Mutation trials on a minibinder for a dioxygenase ferredoxin subunit

Target, the ferredoxin subunit of the bifunctional 3-phenylpropionate/cinnamic acid dioxygenase from Actinomycetes: MIPVCRIDDLPEGEAVRITVDDHTPAIAVFHAEDGGFYAVDDLCSHQDASLSEGYVEGCLVECPLHAALFDLRTGAATCLPARRPVRTHEVAVIDGVLHVRPAVREDAVA

Starting design, a 65-residue minibinder: QFVPMTARERALYYRLKAQAPREVIEIRTPSGRTIRIERSQPASAEMEELRELHRERRAAALRQQ

Co-folded model of the target and the binder:
């Protein structure tokens, strides 16, 4: 698990962008309006945009470029065009500190 | 339900997001890996006002369904 920050340092509706070494895809970690914390790939699967910079409403995030909506809980694209989901990553809160476990590489990512 | 921002709200939201100072923290783990964490500084009063106005408009829109 990778430490991110204290939960008190990530307000509801906000996100952080995490990179592990310069070689890994960035991860976006959100504090959603349901009170939950979620982690997904930061790169929008539809366009080259950062999801951590998108507007959050409920458990959805809007891609900044084309307003595609992704469900933070599942990574699913929630509107047409029926696009590939983004990966989700495991999140845990330990002693008030938010942690993420980057998902293993998927062979069929295209 | 998701209630989209108006074009004006969207333009203002992303302008304020881009203007906010960003904090970059680098942490070196015991295993020697570097974790880079990027986040916006605390929301400005303008961003807080925008979020409140959008919440009010969202609530009004949902009441009319």
């Amino acid at each position: 698990m990778i430490p991110v920050c204290r939960i008190d340092d990530l307000p509801e509706g906000e996100a952080v962008r995490i990179t592990v070494d310069d070689h890994t895809p960035a991860i976006a970690v959100f504090h959603a309006e349901d009170g939950g914390f979620y982690a997904v790939d930061d790169l929008c699967s539809h366009q080259d945009a950062s999801l951590s910079e998108g507007y959050v409403e409920g458990c959805l995030v809007e891609c900044p470029l084309h307003a595609a909506l992704f469900d933070l809980r599942t990574g699913a694209a929630t509107c047409l065009p029926a696009r590939r989901p983004v990966r989700t990553h495991e999140v845990a809160v330990i002693d008030g500190v938010l942690h993420v476990r980057p998902a293993v590489r998927e062979d069929a990512v295209a | 339900q998701f209630v989209p921002m108006t074009a004006r709200e969207r333009a203002l939201y992303y302008r304020l997001k881009a203007q906010a100072p960003r904090e970059v923290i680098e942490i070196r783990t015991p295993s020697g890996r570097t974790i880079r964490i990027e986040r916006s500084q605390p929301a400005s009063a303008e961003m807080e006002e925008l979020r409140e106005l959008h919440r009010e408009r969202r609530a009004a829109a949902l009441r009319q369904q």

The site had two parts. The binder's second strand paired with the target strand running from Arg17 toward Asp21, while its N-terminal loop and both helices gathered around target Tyr55 and the acidic residues Glu14, Glu53, Glu57 and Glu62. Every structure and effect described here came from computational prediction, and none was measured. Each trial was built on, and compared with, the best design so far, called the current lead. All mutations were in the binder.

Trial 1 combined Arg39→Gln in the second strand with Arg51→Met in the second helix. Arg39 had rested on target Val16, and Arg51 had formed a salt bridge with target Glu14. Predicted affinity rose, and the variant became the current lead. Gln39 kept the Val16 contact and hydrogen-bonded to the backbone of target Asp9, while Met51 settled against target Tyr55. Either gain may have outweighed the lost salt bridge.

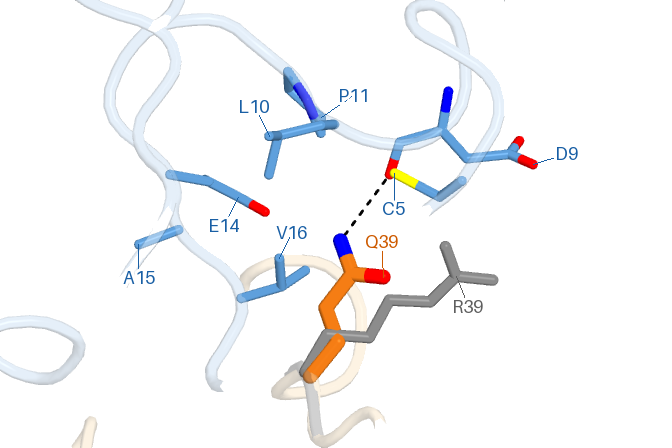
Arg39→Gln near target Asp9 and Val16, with the old side chain gray, the new one orange and target residues blue. Each close-up shows one of several predicted models, with close polar atoms joined by dashes; the text follows the consensus of the predictions, so the two can differ.

Trial 2 paired Tyr13→Phe in the first helix with Arg55→Lys in the second. Tyr13 had leaned on target Tyr55, whereas Arg55 had no lasting contact. Predicted affinity was essentially unchanged, and neither mutation was kept. Phe13 still met Tyr55 and also touched target Gly54, suggesting that the hydroxyl was dispensable.

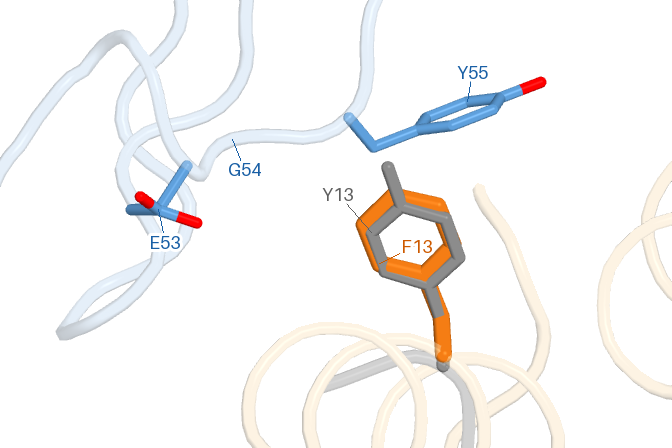
Tyr13→Phe beside target Glu53, Gly54 and Tyr55.

Trial 3 made Lys17→Val in the first helix and Ala61→Ile in the second. In the current lead, Lys17 lay against target Glu53 and Ala61 was clear of the target. The pair came out ahead in the prediction and was carried forward. Val17 kept the Glu53 contact, Ile61 made none, and binder Ile37 gained one with target Val16. A compact nonpolar residue may have fitted position 17 well, but the contacts gave no clear explanation.

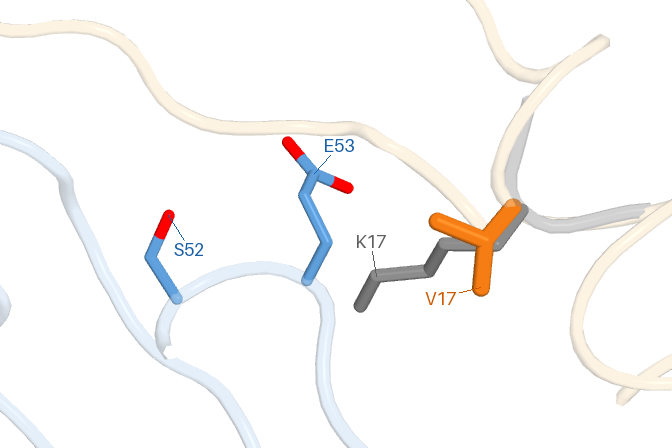
Lys17→Val next to target Ser52 and Glu53.

Trial 4 introduced Ile35→Val in the second strand and Arg58→Trp in the second helix. Ile35 had touched target Ile2, and Arg58 had made a salt bridge with target Glu57. Predicted affinity fell sharply, and the variant was dropped. No reliable binding mode emerged. Trimming a hydrophobic contact or replacing a charge partner with a bulky ring could each have been responsible.

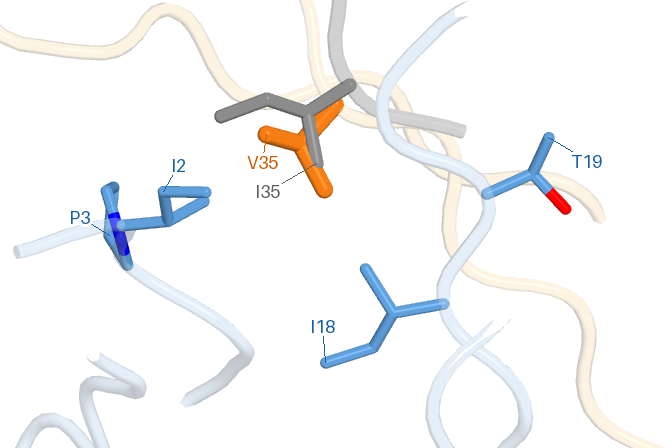
Ile35→Val among target Ile2, Pro3, Ile18 and Thr19.

Trial 5 changed the N-terminal loop with Phe2→Met and Met5→Trp. Phe2 had nestled among target Tyr55, Glu57, Leu60 and Leu69, and Met5 had lain on Tyr55. This was a poorer predicted binder and was set aside. Both replacements kept the same partners, so the contacts did not explain the loss. A flexible methionine may have filled the leucine patch less well than a ring, or tryptophan may have been too large.

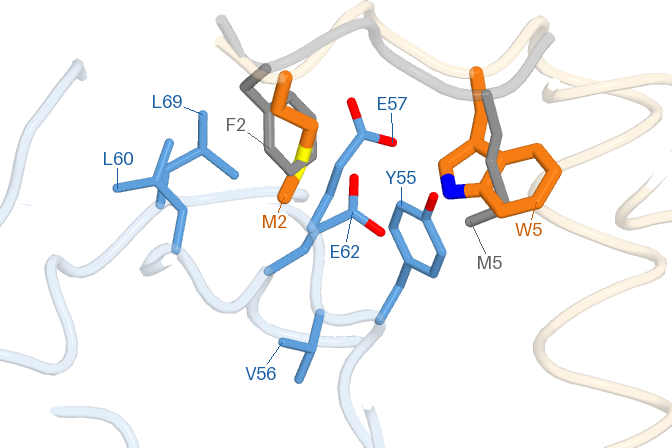
Phe2→Met and Met5→Trp near target Tyr55, Glu57, Leu60 and Leu69.

Trial 6 tested Val17→Asn with Arg33→Pro in the second strand. Val17 had touched target Glu53, and Arg33 had stretched along target Val20 and Asp21. The variant came out behind in the prediction and was not kept. Asn17 hydrogen-bonded to the Glu53 backbone, but binder Arg22 lost its salt bridge to that residue, and Pro33 reached only Val20. Asparagine is a weak helix former and proline restricts the backbone, so either could have disturbed the fit.

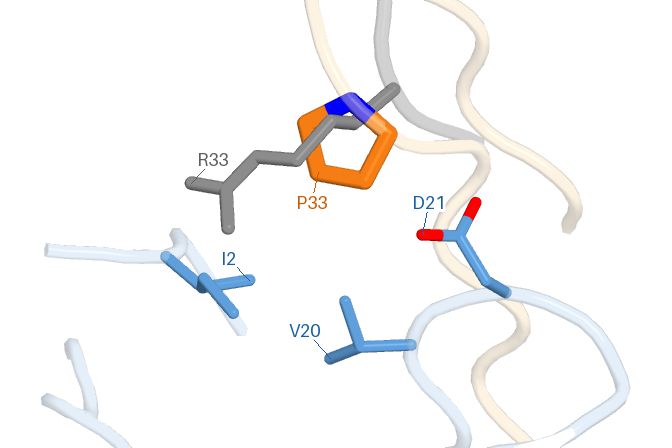
Arg33→Pro beside target Ile2, Val20 and Asp21.

Trial 7 brought together Val3→Ala in the N-terminal loop and Arg10→Asn in the first helix. Val3 had hydrogen-bonded through its backbone to target Glu57. Arg10 had formed a salt bridge with target Glu62 and hydrogen bonds to the backbone of target Cys63 and Pro64. Predicted affinity was far lower, and the current lead stood. The variant could not be placed with confidence. Arg10 was the likelier loss, since alanine can make the same backbone bond as valine, whereas asparagine lacks arginine's reach and charge.

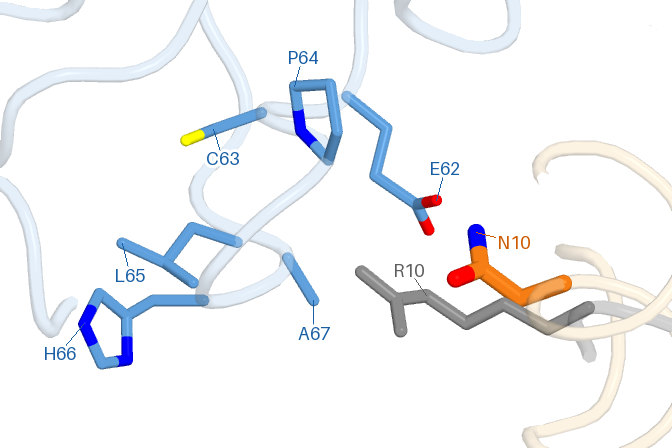
Arg10→Asn near target Glu62, Cys63 and Pro64, with the variant laid onto the earlier design's pose.

Trial 8 combined Tyr13→Gln with Glu38→Asp in the second strand. Tyr13 had rested on target Tyr55, while Glu38 had paired backbone to backbone with target Arg17 and lain against it. The result was a much poorer predicted binder and was discarded. Its position on the target was uncertain. Since phenylalanine had been tolerated at 13, losing the ring was a plausible cause, though the shorter acid at 38 may also have mattered.

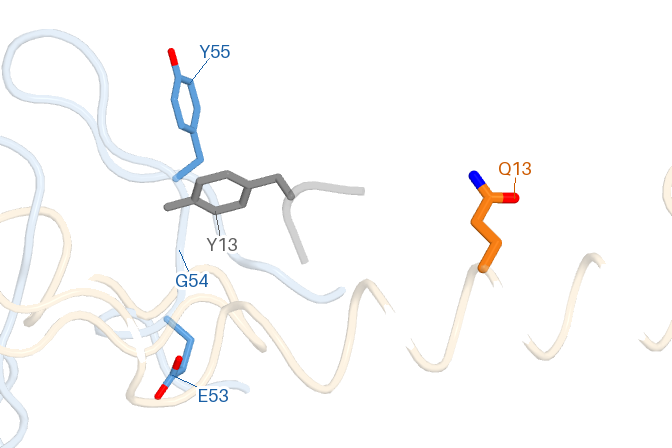
Tyr13→Gln near target Gly54 and Tyr55, with the variant laid onto the earlier design's pose.

Trial 9 made Arg22→Lys in the first strand and Ile37→Val in the second. Arg22 had bridged to target Glu53 despite lying near target Arg17, and Ile37 had covered target Val4 and Val16. Predicted affinity fell, so neither was retained. Val37 kept its partners and added target Ile18, but Lys22 only grazed Glu53. The lost salt bridge may have been the larger cost.

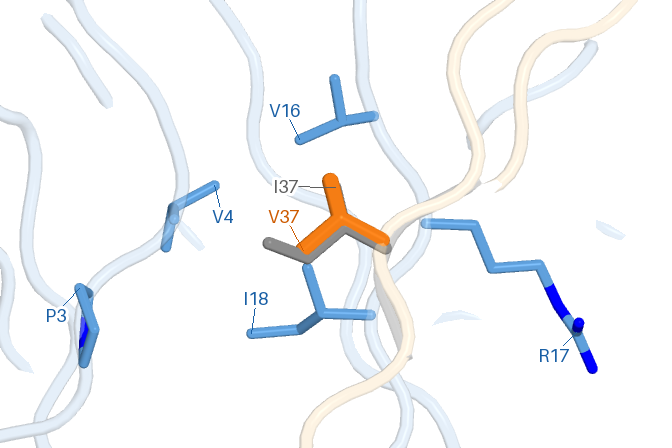
Ile37→Val among target Val4, Val16 and Ile18.

Trial 10 placed Ile27→Phe in the first strand and Ser40→Lys in the second. Neither original residue had a stable contact with the target. Predicted affinity was higher, and this variant became the current lead. Phe27 reached target Pro3, and Lys40 hydrogen-bonded to the backbone of target Ser52. Both longer side chains seemed to extend the interface, and the positive charge may have suited this acidic area, though their contributions were not separated.

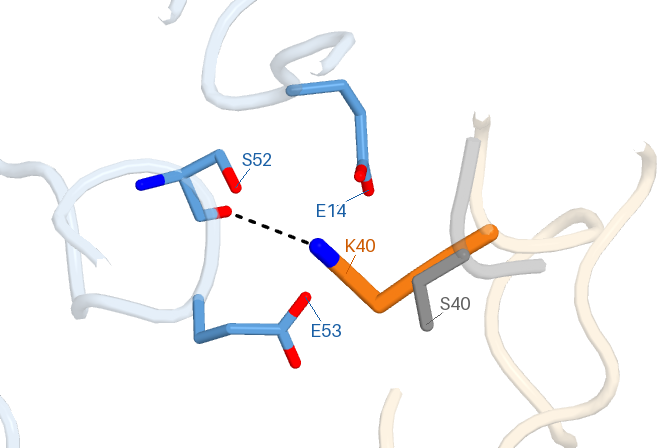
Ser40→Lys near target Glu14, Ser52 and Glu53.

Trial 11 tried Met5→Phe and Ile35→Phe. Met5 had contacted target Tyr55, and Ile35 now touched both target Ile2 and Val20. The prediction put the pair behind the current lead, which stayed. Each ring kept its predecessor's partners, but binder Arg33 no longer lay on Val20. Extra bulk may have crowded either position without finding new surface.

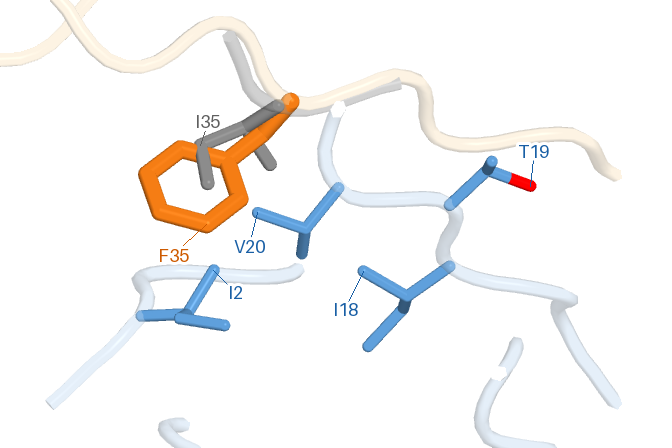
Ile35→Phe among target Ile2, Ile18, Thr19 and Val20.

Trial 12 combined Glu52→Ala and Arg55→Lys in the second helix, where neither residue had consistently touched the target. Predicted affinity held about level, and the mutations were not adopted. The replacements made no contacts either, as would be expected outside the interface.

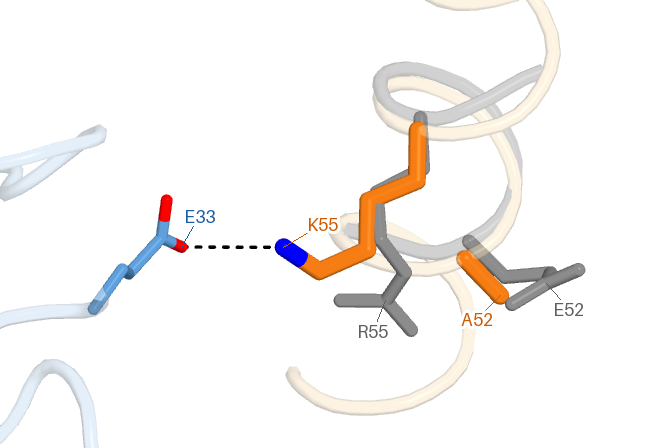
Arg55→Lys and Glu52→Ala, shown with target Glu33.

Trial 13 joined Pro42→Leu, in the loop after the second strand, with Arg55→Lys. Neither position had engaged the target. The variant was a poorer predicted binder and was left behind. Leu42 touched target Glu14, while Lys55 remained free. Because Lys55 had appeared in variants with no net change, suspicion fell on Leu42, which removed a loop-stiffening proline and put a nonpolar group against an acid.

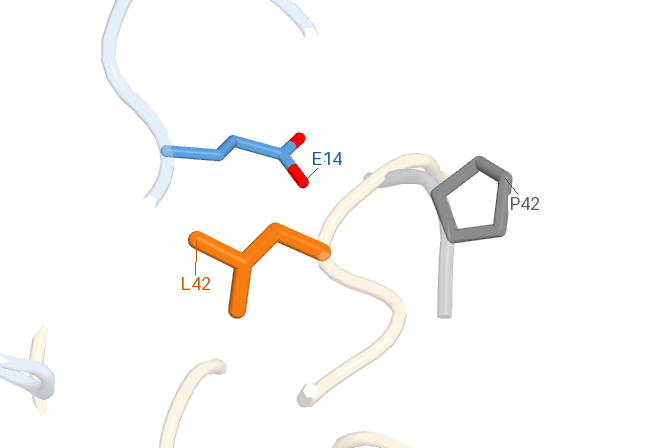
Pro42→Leu beside target Glu14, with the old binder laid onto the new pose.

Trial 14 paired Gln41→Asp, in the same loop, with Arg55→Lys, again at positions without lasting contacts. Predicted affinity was lower, and the current lead remained. Asp41 sat close to target Glu14, and binder Lys40 traded its Ser52 hydrogen bond for a salt bridge with target Glu53. Repulsion between Asp41 and Glu14 was a likely cause.

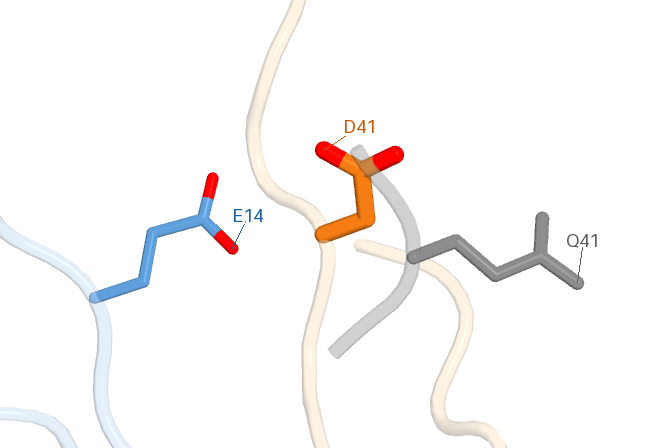
Gln41→Asp next to target Glu14.

Trial 15 made Ile25→Val in the first strand and Ala45→Pro in the second helix, both out of contact with the target. The prediction showed little difference, and neither was carried forward. The new residues also stayed off the target, and the binder apparently accommodated both.

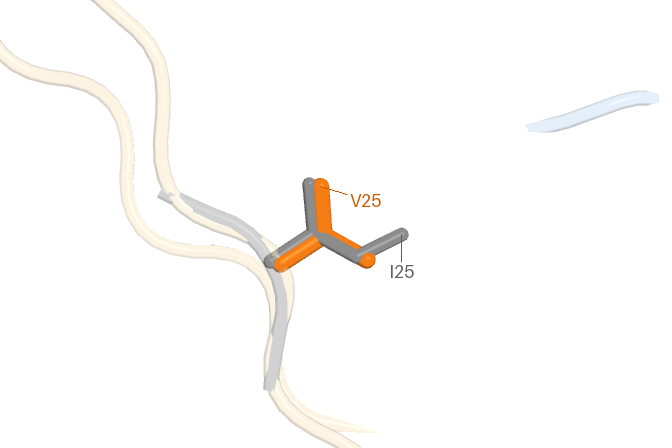
Ile25→Val, with no target residue close enough to be drawn.

Trial 16 tested Phe2→Tyr and Arg22→Asn. Phe2 had occupied the patch at target Leu60 and Leu69, and Arg22 had held its salt bridge with target Glu53. The variant came out behind in the prediction and was dropped. Tyr2 kept the packing and added a hydrogen bond to target Glu62, but Asn22 lost touch with the target. As with Lys22, the missing salt bridge was a plausible cause, although a cost from the tyrosine hydroxyl could not be excluded.

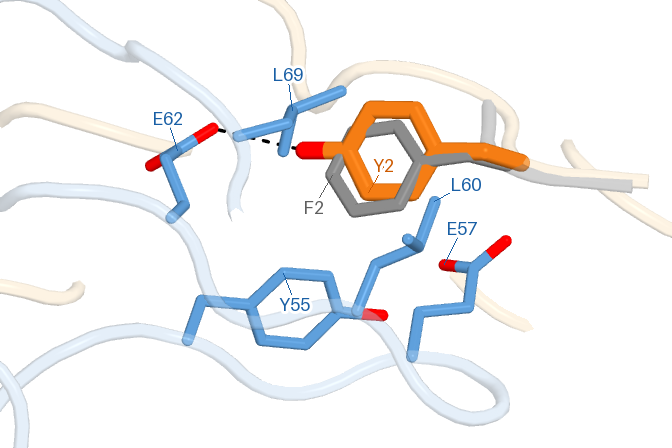
Phe2→Tyr among target Tyr55, Glu57, Leu60, Glu62 and Leu69.

The best design overall came from trial 10 and carried Lys17→Val, Ile27→Phe, Arg39→Gln, Ser40→Lys, Arg51→Met and Ala61→Ile. It was a far better predicted binder than the start, with a confidently modelled interface.

Final design: QFVPMTARERALYYRLVAQAPREVIEFRTPSGRTIRIEQKQPASAEMEELMELHRERRAAILRQQ

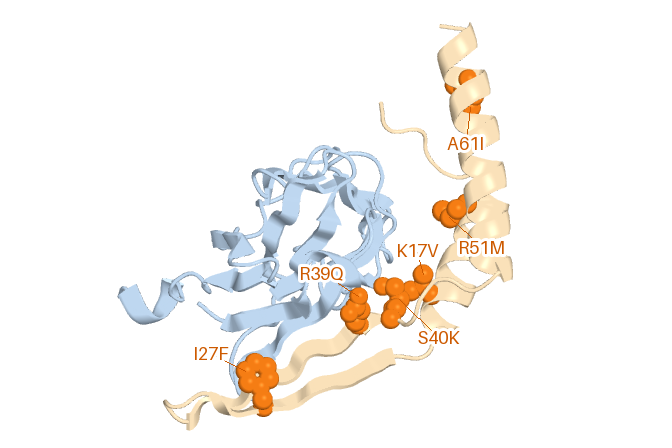
The final complex, with the target pale blue, the binder pale orange and side chains that differ from the start as orange spheres.

Because mutations came in pairs, preferences at single positions remained inferences. The predictions favored a binder strand paired with target Arg17, Thr19 and Asp21, with isoleucines at binder positions 35 and 37 covering the neighboring hydrophobic residues and Glu38 facing Arg17. Around target Tyr55 they favored Phe2, methionines at 5 and 51, and an aromatic ring at 13. Binder Tyr14, never varied, hydrogen-bonded to target Tyr55 and Glu62. Arginines at binder positions 10, 22 and 58 supplied the long, positive partners for target Glu62, Glu53 and Glu57. The predicted gains came with small nonpolar Val17, aromatic Phe27 on target Pro3, and Gln39 and Lys40 reaching the target backbone. The changes to avoid, as far as the predictions went, were replacing those arginines, putting large rings at 5 or 35, placing proline at 33, and bringing an acid at 41 or leucine at 42 up against target Glu14.